Editing a nanobody against ribosomal protein uS10

Target, small ribosomal subunit protein uS10 from the Terrabacteria group: MADKKMRITLRAYDHKLIDQTAEQIVTVAKKSGARVSGPIPLPTKKEIVTILRAVHKYKDSREQFEQRTHKRLIDVEATPKIVEVLTRLDLPAGVEVKVKQS

Starting binder, a nanobody (VHH): EVKLVESGGGLVQPGGSLRLSCAASGSDSGLRLMGWYRQTPGKQRDLVADILSSGNTFYGDSVKGRFTISRDNTKNTVYLQMNSLKPEDTAVYYCYGKNILRRRYWGQGTQVTVSS

Predicted starting complex, target first:
Amino acid sequence: MADKKMRITLRAYDHKLIDQTAEQIVTVAKKSGARVSGPIPLPTKKEIVTILRAVHKYKDSREQFEQRTHKRLIDVEATPKIVEVLTRLDLPAGVEVKVKQS
Amino acid sequence: EVKLVESGGGLVQPGGSLRLSCAASGSDSGLRLMGWYRQTPGKQRDLVADILSSGNTFYGDSVKGRFTISRDNTKNTVYLQMNSLKPEDTAVYYCYGKNILRRRYWGQGTQVTVSS
């Protein structure tokens, strides 16, 4: 039978939170006997938000804010036991998760 | 988007029984995990029991042996049979459900009151 794997993509603005969450997933999966690859950091998405301000004294007044979206990739062996264990796992708010099986 | 609707709560005497039901509906209503939490005023929610679509169950220590969780996967419904009820079981019982690595969906809650 073909080996099934589960690809988990994490996204968060908080790098500390995403790393803690990735470690949590990896630890739980390894304790359940699954083969795990990662967490692999993916390129951070940067978003620049520019605010224009009308200031009588100057031609333009601008403020720029940077928002970073951190990404992590984890591949896990997709056994029925691992699916059950990860289904029961609670993740903190502020981390978005996408799961694909191949 | 999933809606969880609880039913079956009410008033019962100590030693009595109640059966709670929770039906999931919506576009992704086939939830891998369904179960129940309970909460008394001013306290944190406590996990009562949950059950995976596989039939694998978990029970909190305070209800083990008295409560039985079951589910009907064709109806996307979870049931909680509560026997030998005690006054300390009085709480709002919340149905919940979730899928793999996703956040929990919550029901509106149903009051269970056990009083002499």

The site centered on the target's helical stretch from Val83 to Arg88, the loop that follows, and nearby strands. Initially the binder's CDR3 set Ile100 and Leu101 against hydrophobic target side chains, while its Asp50 and Arg104 formed salt bridges with target Arg88 and Asp90, respectively. Numbering is sequential along each chain, without an antibody scheme. All structures and binding outcomes here were computed, and none was measured.

In round 1, N99R+R102Q modified the starting binder, and its predicted affinity rose. Both positions lay in CDR3. Binder residue 99 only grazed target Thr87 before and after, but Gln102 hydrogen-bonded to the backbone of target Val97, which arginine had merely brushed. An amide suits exposed strand backbone, so this bond may explain the gain. Both edits were kept, making this design the current lead.

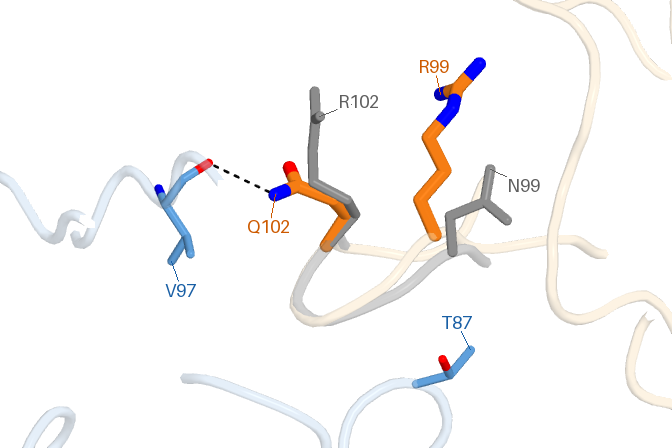
R102Q and N99R near target Val97 and Thr87, with old side chains in gray, new ones in orange and target residues in blue. Only one of the repeated predictions is pictured each time, with dashes for its possible hydrogen bonds; a bond that most other predictions lack is treated as absent in the text.

Once I100V+R104S was in the sequence in round 2, predicted affinity was about unchanged. The shorter Val100 kept target Met6 and Leu86 but traded Val83 and Val99 for Thr87, and binder Leu101 lost its backbone hydrogen bond to Leu86. Ser104 gave up the salt bridge to target Asp90, although binder Lys98 formed one instead, perhaps compensating. Neither edit was kept.

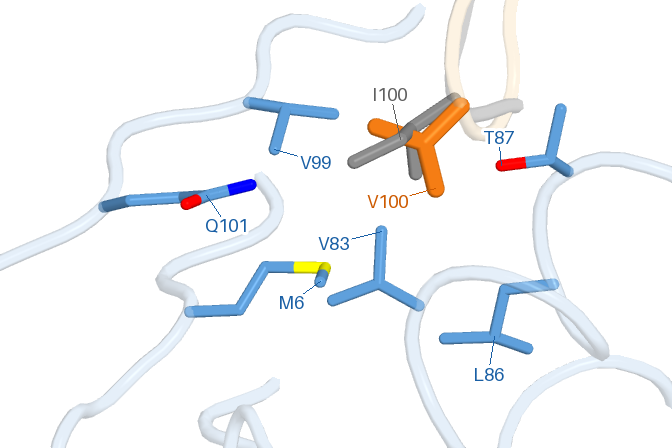
I100V with target Met6, Val83, Leu86, Thr87 and Val99.

Following L52F+N56I+T57H+I100H in round 3, the binder was expected to hold the target far less tightly than the current lead, and no reliable pose emerged. Isoleucine could not replace binder Asn56's hydrogen bond to target Arg88, and histidine brought a polar ring to a position that had faced hydrophobic residues. Either might have hurt, but no single cause could be assigned.

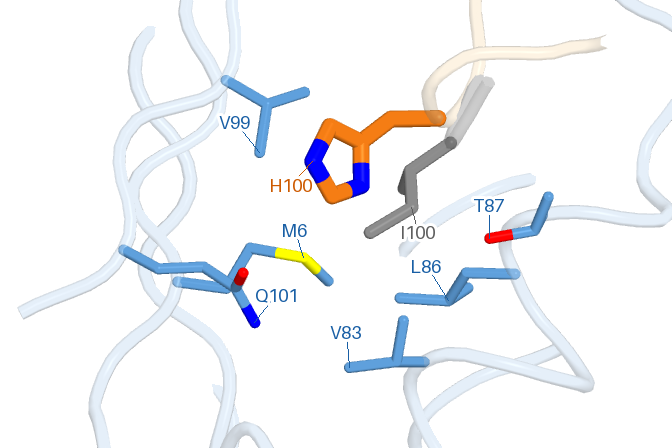
I100H with target Met6, Val83, Leu86 and Val99.

In round 4, N56K+R104N probably impaired binding, by the prediction. In CDR2, Lys56 exchanged a hydrogen bond to target Arg88 for a salt bridge with Glu84, while binder Leu52 slipped off Thr87 and Arg88. In CDR3, Asn104 could not keep the salt bridge to target Asp90. The new charge pair apparently did not repay these losses.

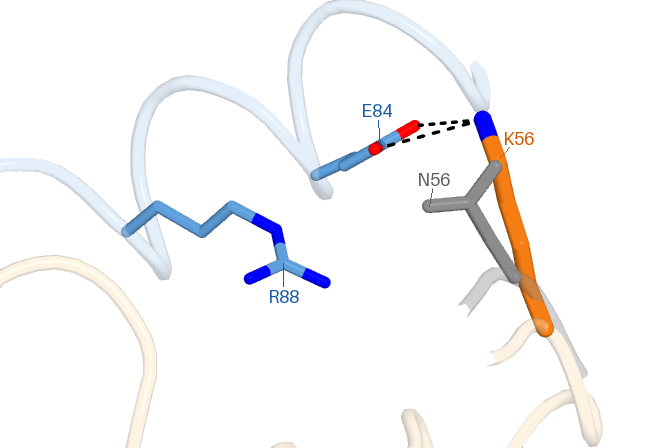
N56K with target Glu84 and Arg88.

Round 5, R32I+I100F, left predicted affinity greatly diminished versus the current lead. In CDR1, Ile32 retained target Thr87 but lost Val83. Phe100 reached the same target residues as isoleucine, yet neighboring binder Leu101 lost both Ile25 and its backbone bond to Leu86. The larger ring may have displaced the loop despite being suitably hydrophobic.

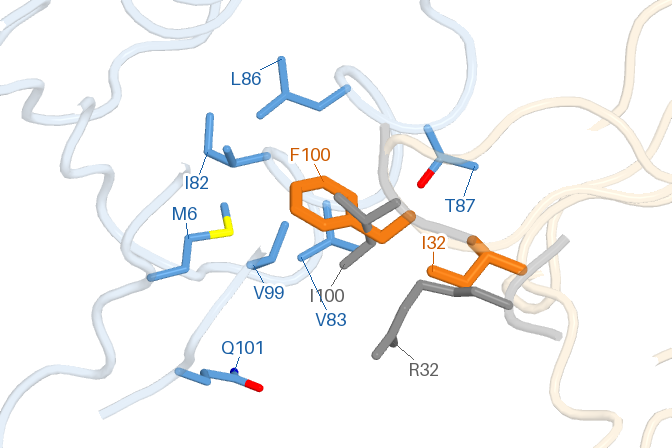
I100F and R32I with target Met6, Val83, Leu86, Thr87 and Val99.

Round 6 altered the binder through R32N+L101A, and its computed affinity fell sharply. Binder Leu101 had filled a pocket lined by target Ile8, Ile25, Leu86, Leu91, Val97 and Val99. Alanine kept the backbone hydrogen bond but none of that packing. Emptying the pocket was the likeliest cause, though Asn32 also lost target Val83.

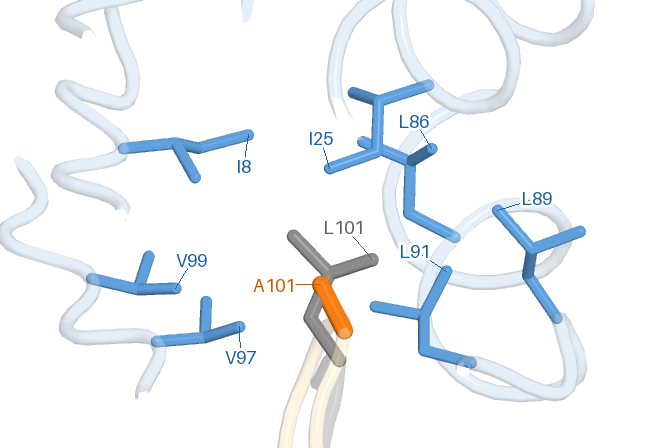
L101A with target Ile8, Ile25, Leu86, Leu91, Val97 and Val99.

With L33P+L52S+F58N+R104K in place in round 7, expected affinity was much lower. Binder Leu33 and Leu52 had both rested against target Thr87 and Arg88. Pro33 scarcely reached them, and Ser52 offered only a hydrogen bond to Glu84. Asn58 stayed marginal and Lys104 preserved the bridge to target Asp90, which pointed toward lost cover over the helix.

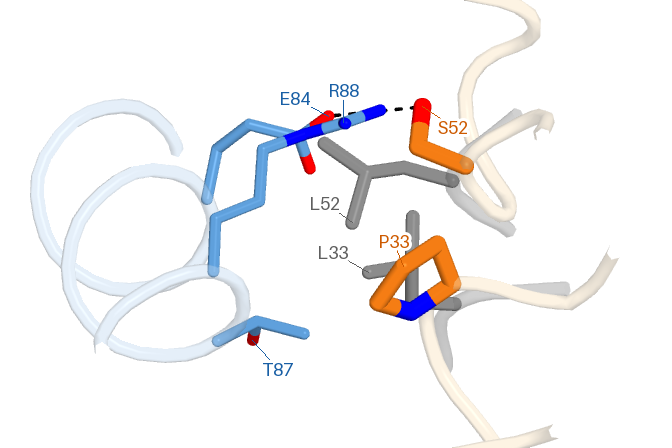
L52S and L33P with target Glu84, Thr87 and Arg88.

After L33V+R104H in round 8, the binder was predicted to grip far more weakly, and it could not be placed with confidence. Valine had less reach than the leucine that had lain against target Thr87 and Arg88, and mostly neutral histidine was a poor salt-bridge partner for Asp90. Without a pose, these remained conjectures.

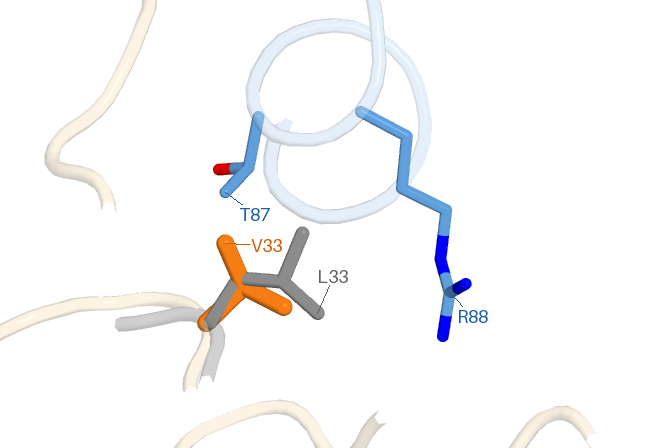
L33V with target Thr87 and Arg88.

In round 9, R32Q+I100S was predicted to impair binding severely. Small, polar Ser100 abandoned target Met6, Val83, Leu86 and Val99 and touched only Thr87. Gln32 also let go of Val83, and binder Leu101 lost its backbone bond. Together the edits seemed to leave much of the hydrophobic patch uncovered.

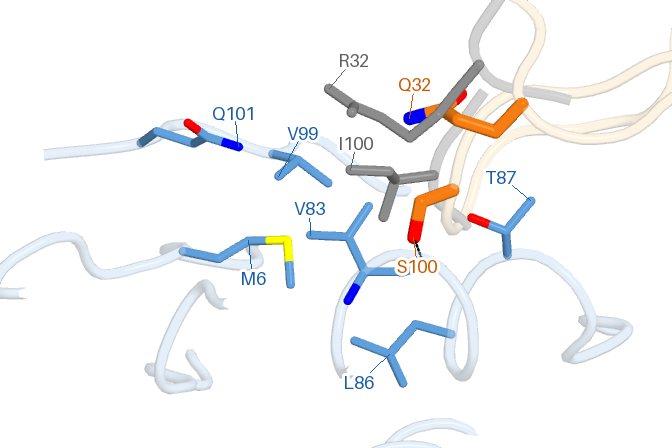
I100S and R32Q with target Met6, Val83, Leu86, Thr87 and Val99.

For L33F+L52M in round 10, the modelled result was greatly reduced affinity. Phe33 kept target Thr87 and Arg88 and added Glu84, but Met52 retained only Glu84, and binder Leu101's backbone bond disappeared. The ring may have crowded its neighbor off the helix, so broader contact at one position did not mean a better fit overall.

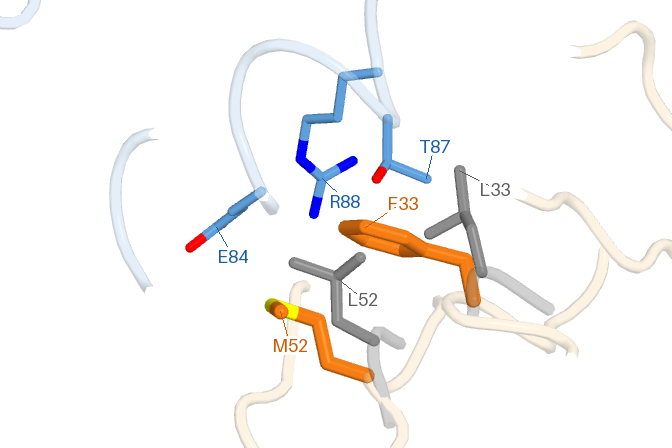
L33F and L52M with target Glu84, Thr87 and Arg88.

Round 11 introduced R99L+L101W, and predicted affinity dropped steeply, leaving no dependable pose. Binder Arg99 had hardly engaged the target, so suspicion fell on Trp101, whose double ring was probably too large for the pocket. Taken with the alanine variant, this suggested a cavity suited to a medium-sized side chain.

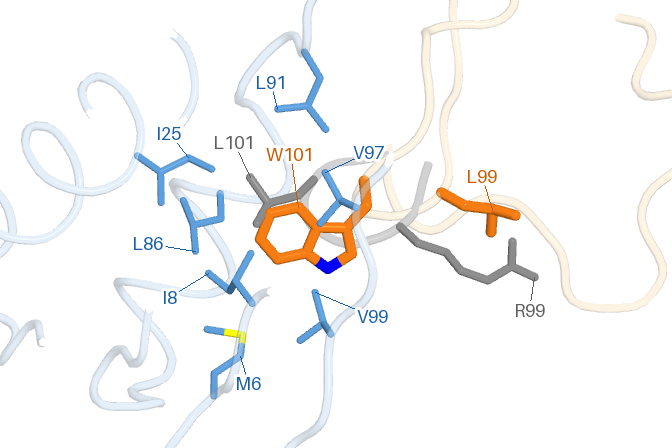
L101W with target Ile8, Ile25, Leu86, Leu91, Val97 and Val99.

Once R32Y+L52Y+S53M+N56H was in the sequence in round 12, predicted affinity was higher. Tyr32 preserved packing against target Val83 and Thr87 and added a hydrogen bond to Gln101. Tyr52 lay against target Glu84 and Arg88, hydrogen-bonding to the former's backbone and to the latter. His56 switched from Arg88 to Glu84, and Met53 made no lasting contact. Tyrosine's pairing of ring and hydroxyl plausibly suited this partly polar surface, though no edit was isolated. All four were carried into the current lead.

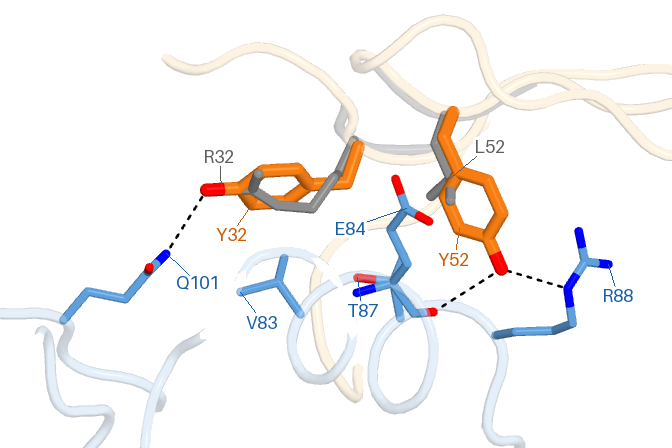
L52Y and R32Y with target Val83, Glu84, Thr87, Arg88 and Gln101.

Following L33R+D50E+F58P+I100Q in round 13, the binder was expected to bind much less tightly, and its pose was unresolved. Arg33 put positive charge where leucine had met target Arg88, Glu50 lengthened that residue's salt-bridge partner, Pro58 could strain the binder's backbone, and Gln100 made a hydrophobic contact polar. Any of these could have contributed.

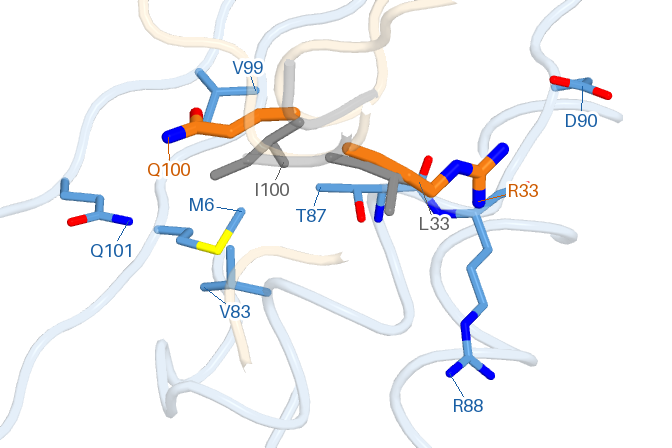
I100Q and L33R with target Met6, Val83, Arg88 and Val99.

In round 14, G30D+R103P probably improved binding, according to the calculation. Neither new residue touched the target steadily, and Pro103 gave up arginine's contact with target Ala93. Binder Lys98, however, gained a salt bridge with Asp90. Proline may have stiffened CDR3 favorably, but the contacts at the edited positions did not explain the gain. Both edits joined the current lead.

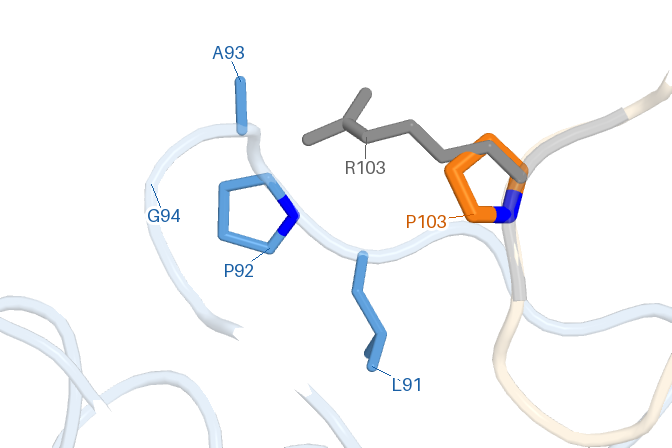
R103P with target Leu91, Pro92, Ala93 and Gly94.

Round 15, Y52L+I100T, left computed affinity far below that of the current lead. Leu52 still touched target Glu84 but lacked tyrosine's hydrogen bonds. Thr100 gained a hydrogen bond to target Thr87 while losing Val83 and Val99. Binder Tyr32, Ser54 and Lys98 also lost polar contacts, suggesting a disturbance across all three loops.

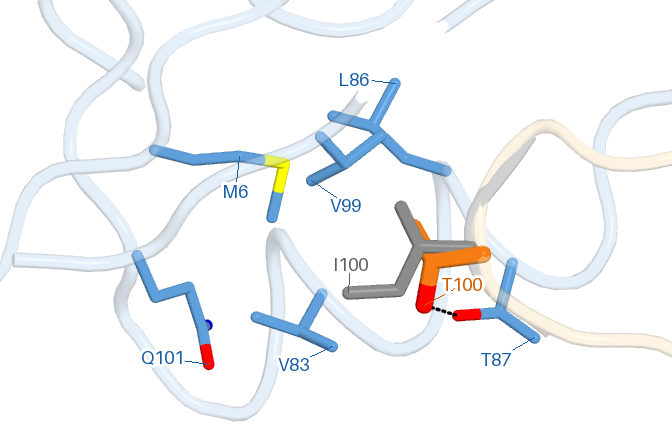
I100T with target Met6, Val83, Leu86, Thr87 and Val99.

Round 16 changed the binder through H56N+I100T, and its predicted affinity fell. Asn56 kept histidine's hydrogen bond to target Glu84, making Thr100 the stronger suspect. It again shifted from target Val83 and Val99 toward Thr87, while binder Leu101 lost its backbone bond and Lys98 its salt bridge. Valine had shifted similarly without evident cost, so threonine's polarity may have mattered more than its size.

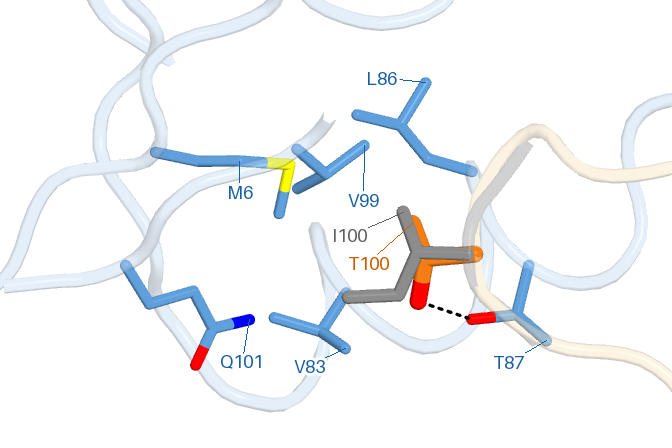
I100T shown against target Val83, Leu86, Thr87 and Val99.

With Y32D+Y52L+I100T+R104K in the sequence in round 17, expected affinity was lower. Asp32 lost target Val83 and Gln101, Thr100 behaved as before, and Lys104 held Asp90. Leu52 lacked hydrogen bonds but now covered target Thr87 and Arg88 as well as Glu84. That may be why the decline was milder than with Y52L+I100T alone, though the contacts did not settle it.

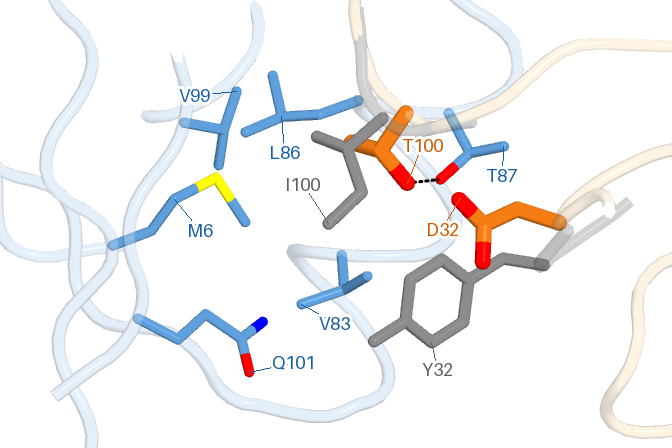
I100T and Y32D with target Met6, Val83, Thr87, Val99 and Gln101.

After L33V+S54G in round 18, the binder was predicted to hold the target far less tightly. Val33 touched target Thr87 instead of Arg88, and Gly54 lost serine's hydrogen bond to Glu84. Binder Tyr52 also lost its bond to the Glu84 backbone, and Lys98 its bridge to Asp90. Both shortened side chains probably loosened the fit around the helix.

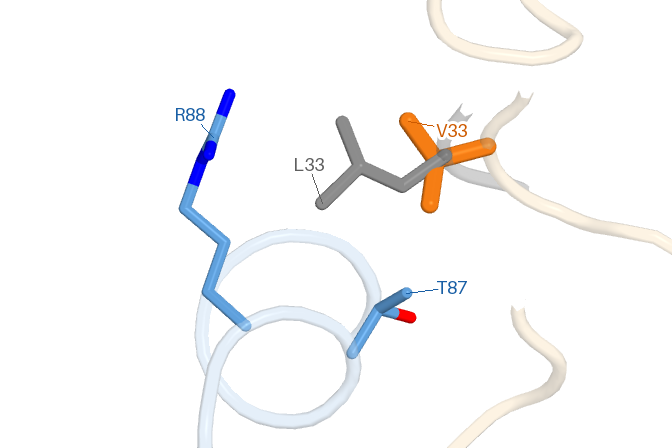
L33V beside target Thr87 and Arg88.

The best design was therefore that of round 14, carrying G30D+R32Y+L52Y+S53M+N56H+N99R+R102Q+R103P. Its interface was modelled with confidence, and its predicted binding was far better than that of the start.

Final sequence: EVKLVESGGGLVQPGGSLRLSCAASGSDSDLYLMGWYRQTPGKQRDLVADIYMSGHTFYGDSVKGRFTISRDNTKNTVYLQMNSLKPEDTAVYYCYGKRILQPRYWGQGTQVTVSS

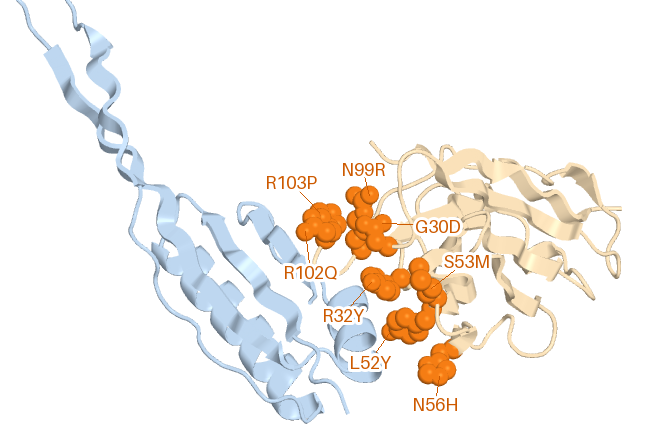
The final complex, with the target in pale blue, the binder in pale orange and side chains that differ from the start as orange spheres.

The predictions favored, above all, a medium-sized aliphatic pair in the binder's CDR3. Leu101 filled the target pocket around Ile8, Ile25 and Leu91, and Ile100 covered Met6, Val83, Leu86 and Val99. Valine was tolerated at position 100, but designs with polar or aromatic residues there fared worse, as did those with alanine or tryptophan at 101.

Around the target helix, they favored packing combined with hydrogen bonding: binder Tyr32 against Val83, Thr87 and Gln101, Tyr52 between Glu84 and Arg88, and Ser54 and His56 facing Glu84. Target Arg88 was met by binder Asp50, Phe58 and Leu33, and every design that replaced that leucine scored much worse. At the margins, binder Gln102 bonded to the target's strand backbone, while positively charged Lys98 and Arg104 paired with Asp90.

Because edits always came in groups, these preferences remained inferences. The main things to avoid, by the predictions, were underfilling or crowding the hydrophobic site and trading close packing for a lone polar contact.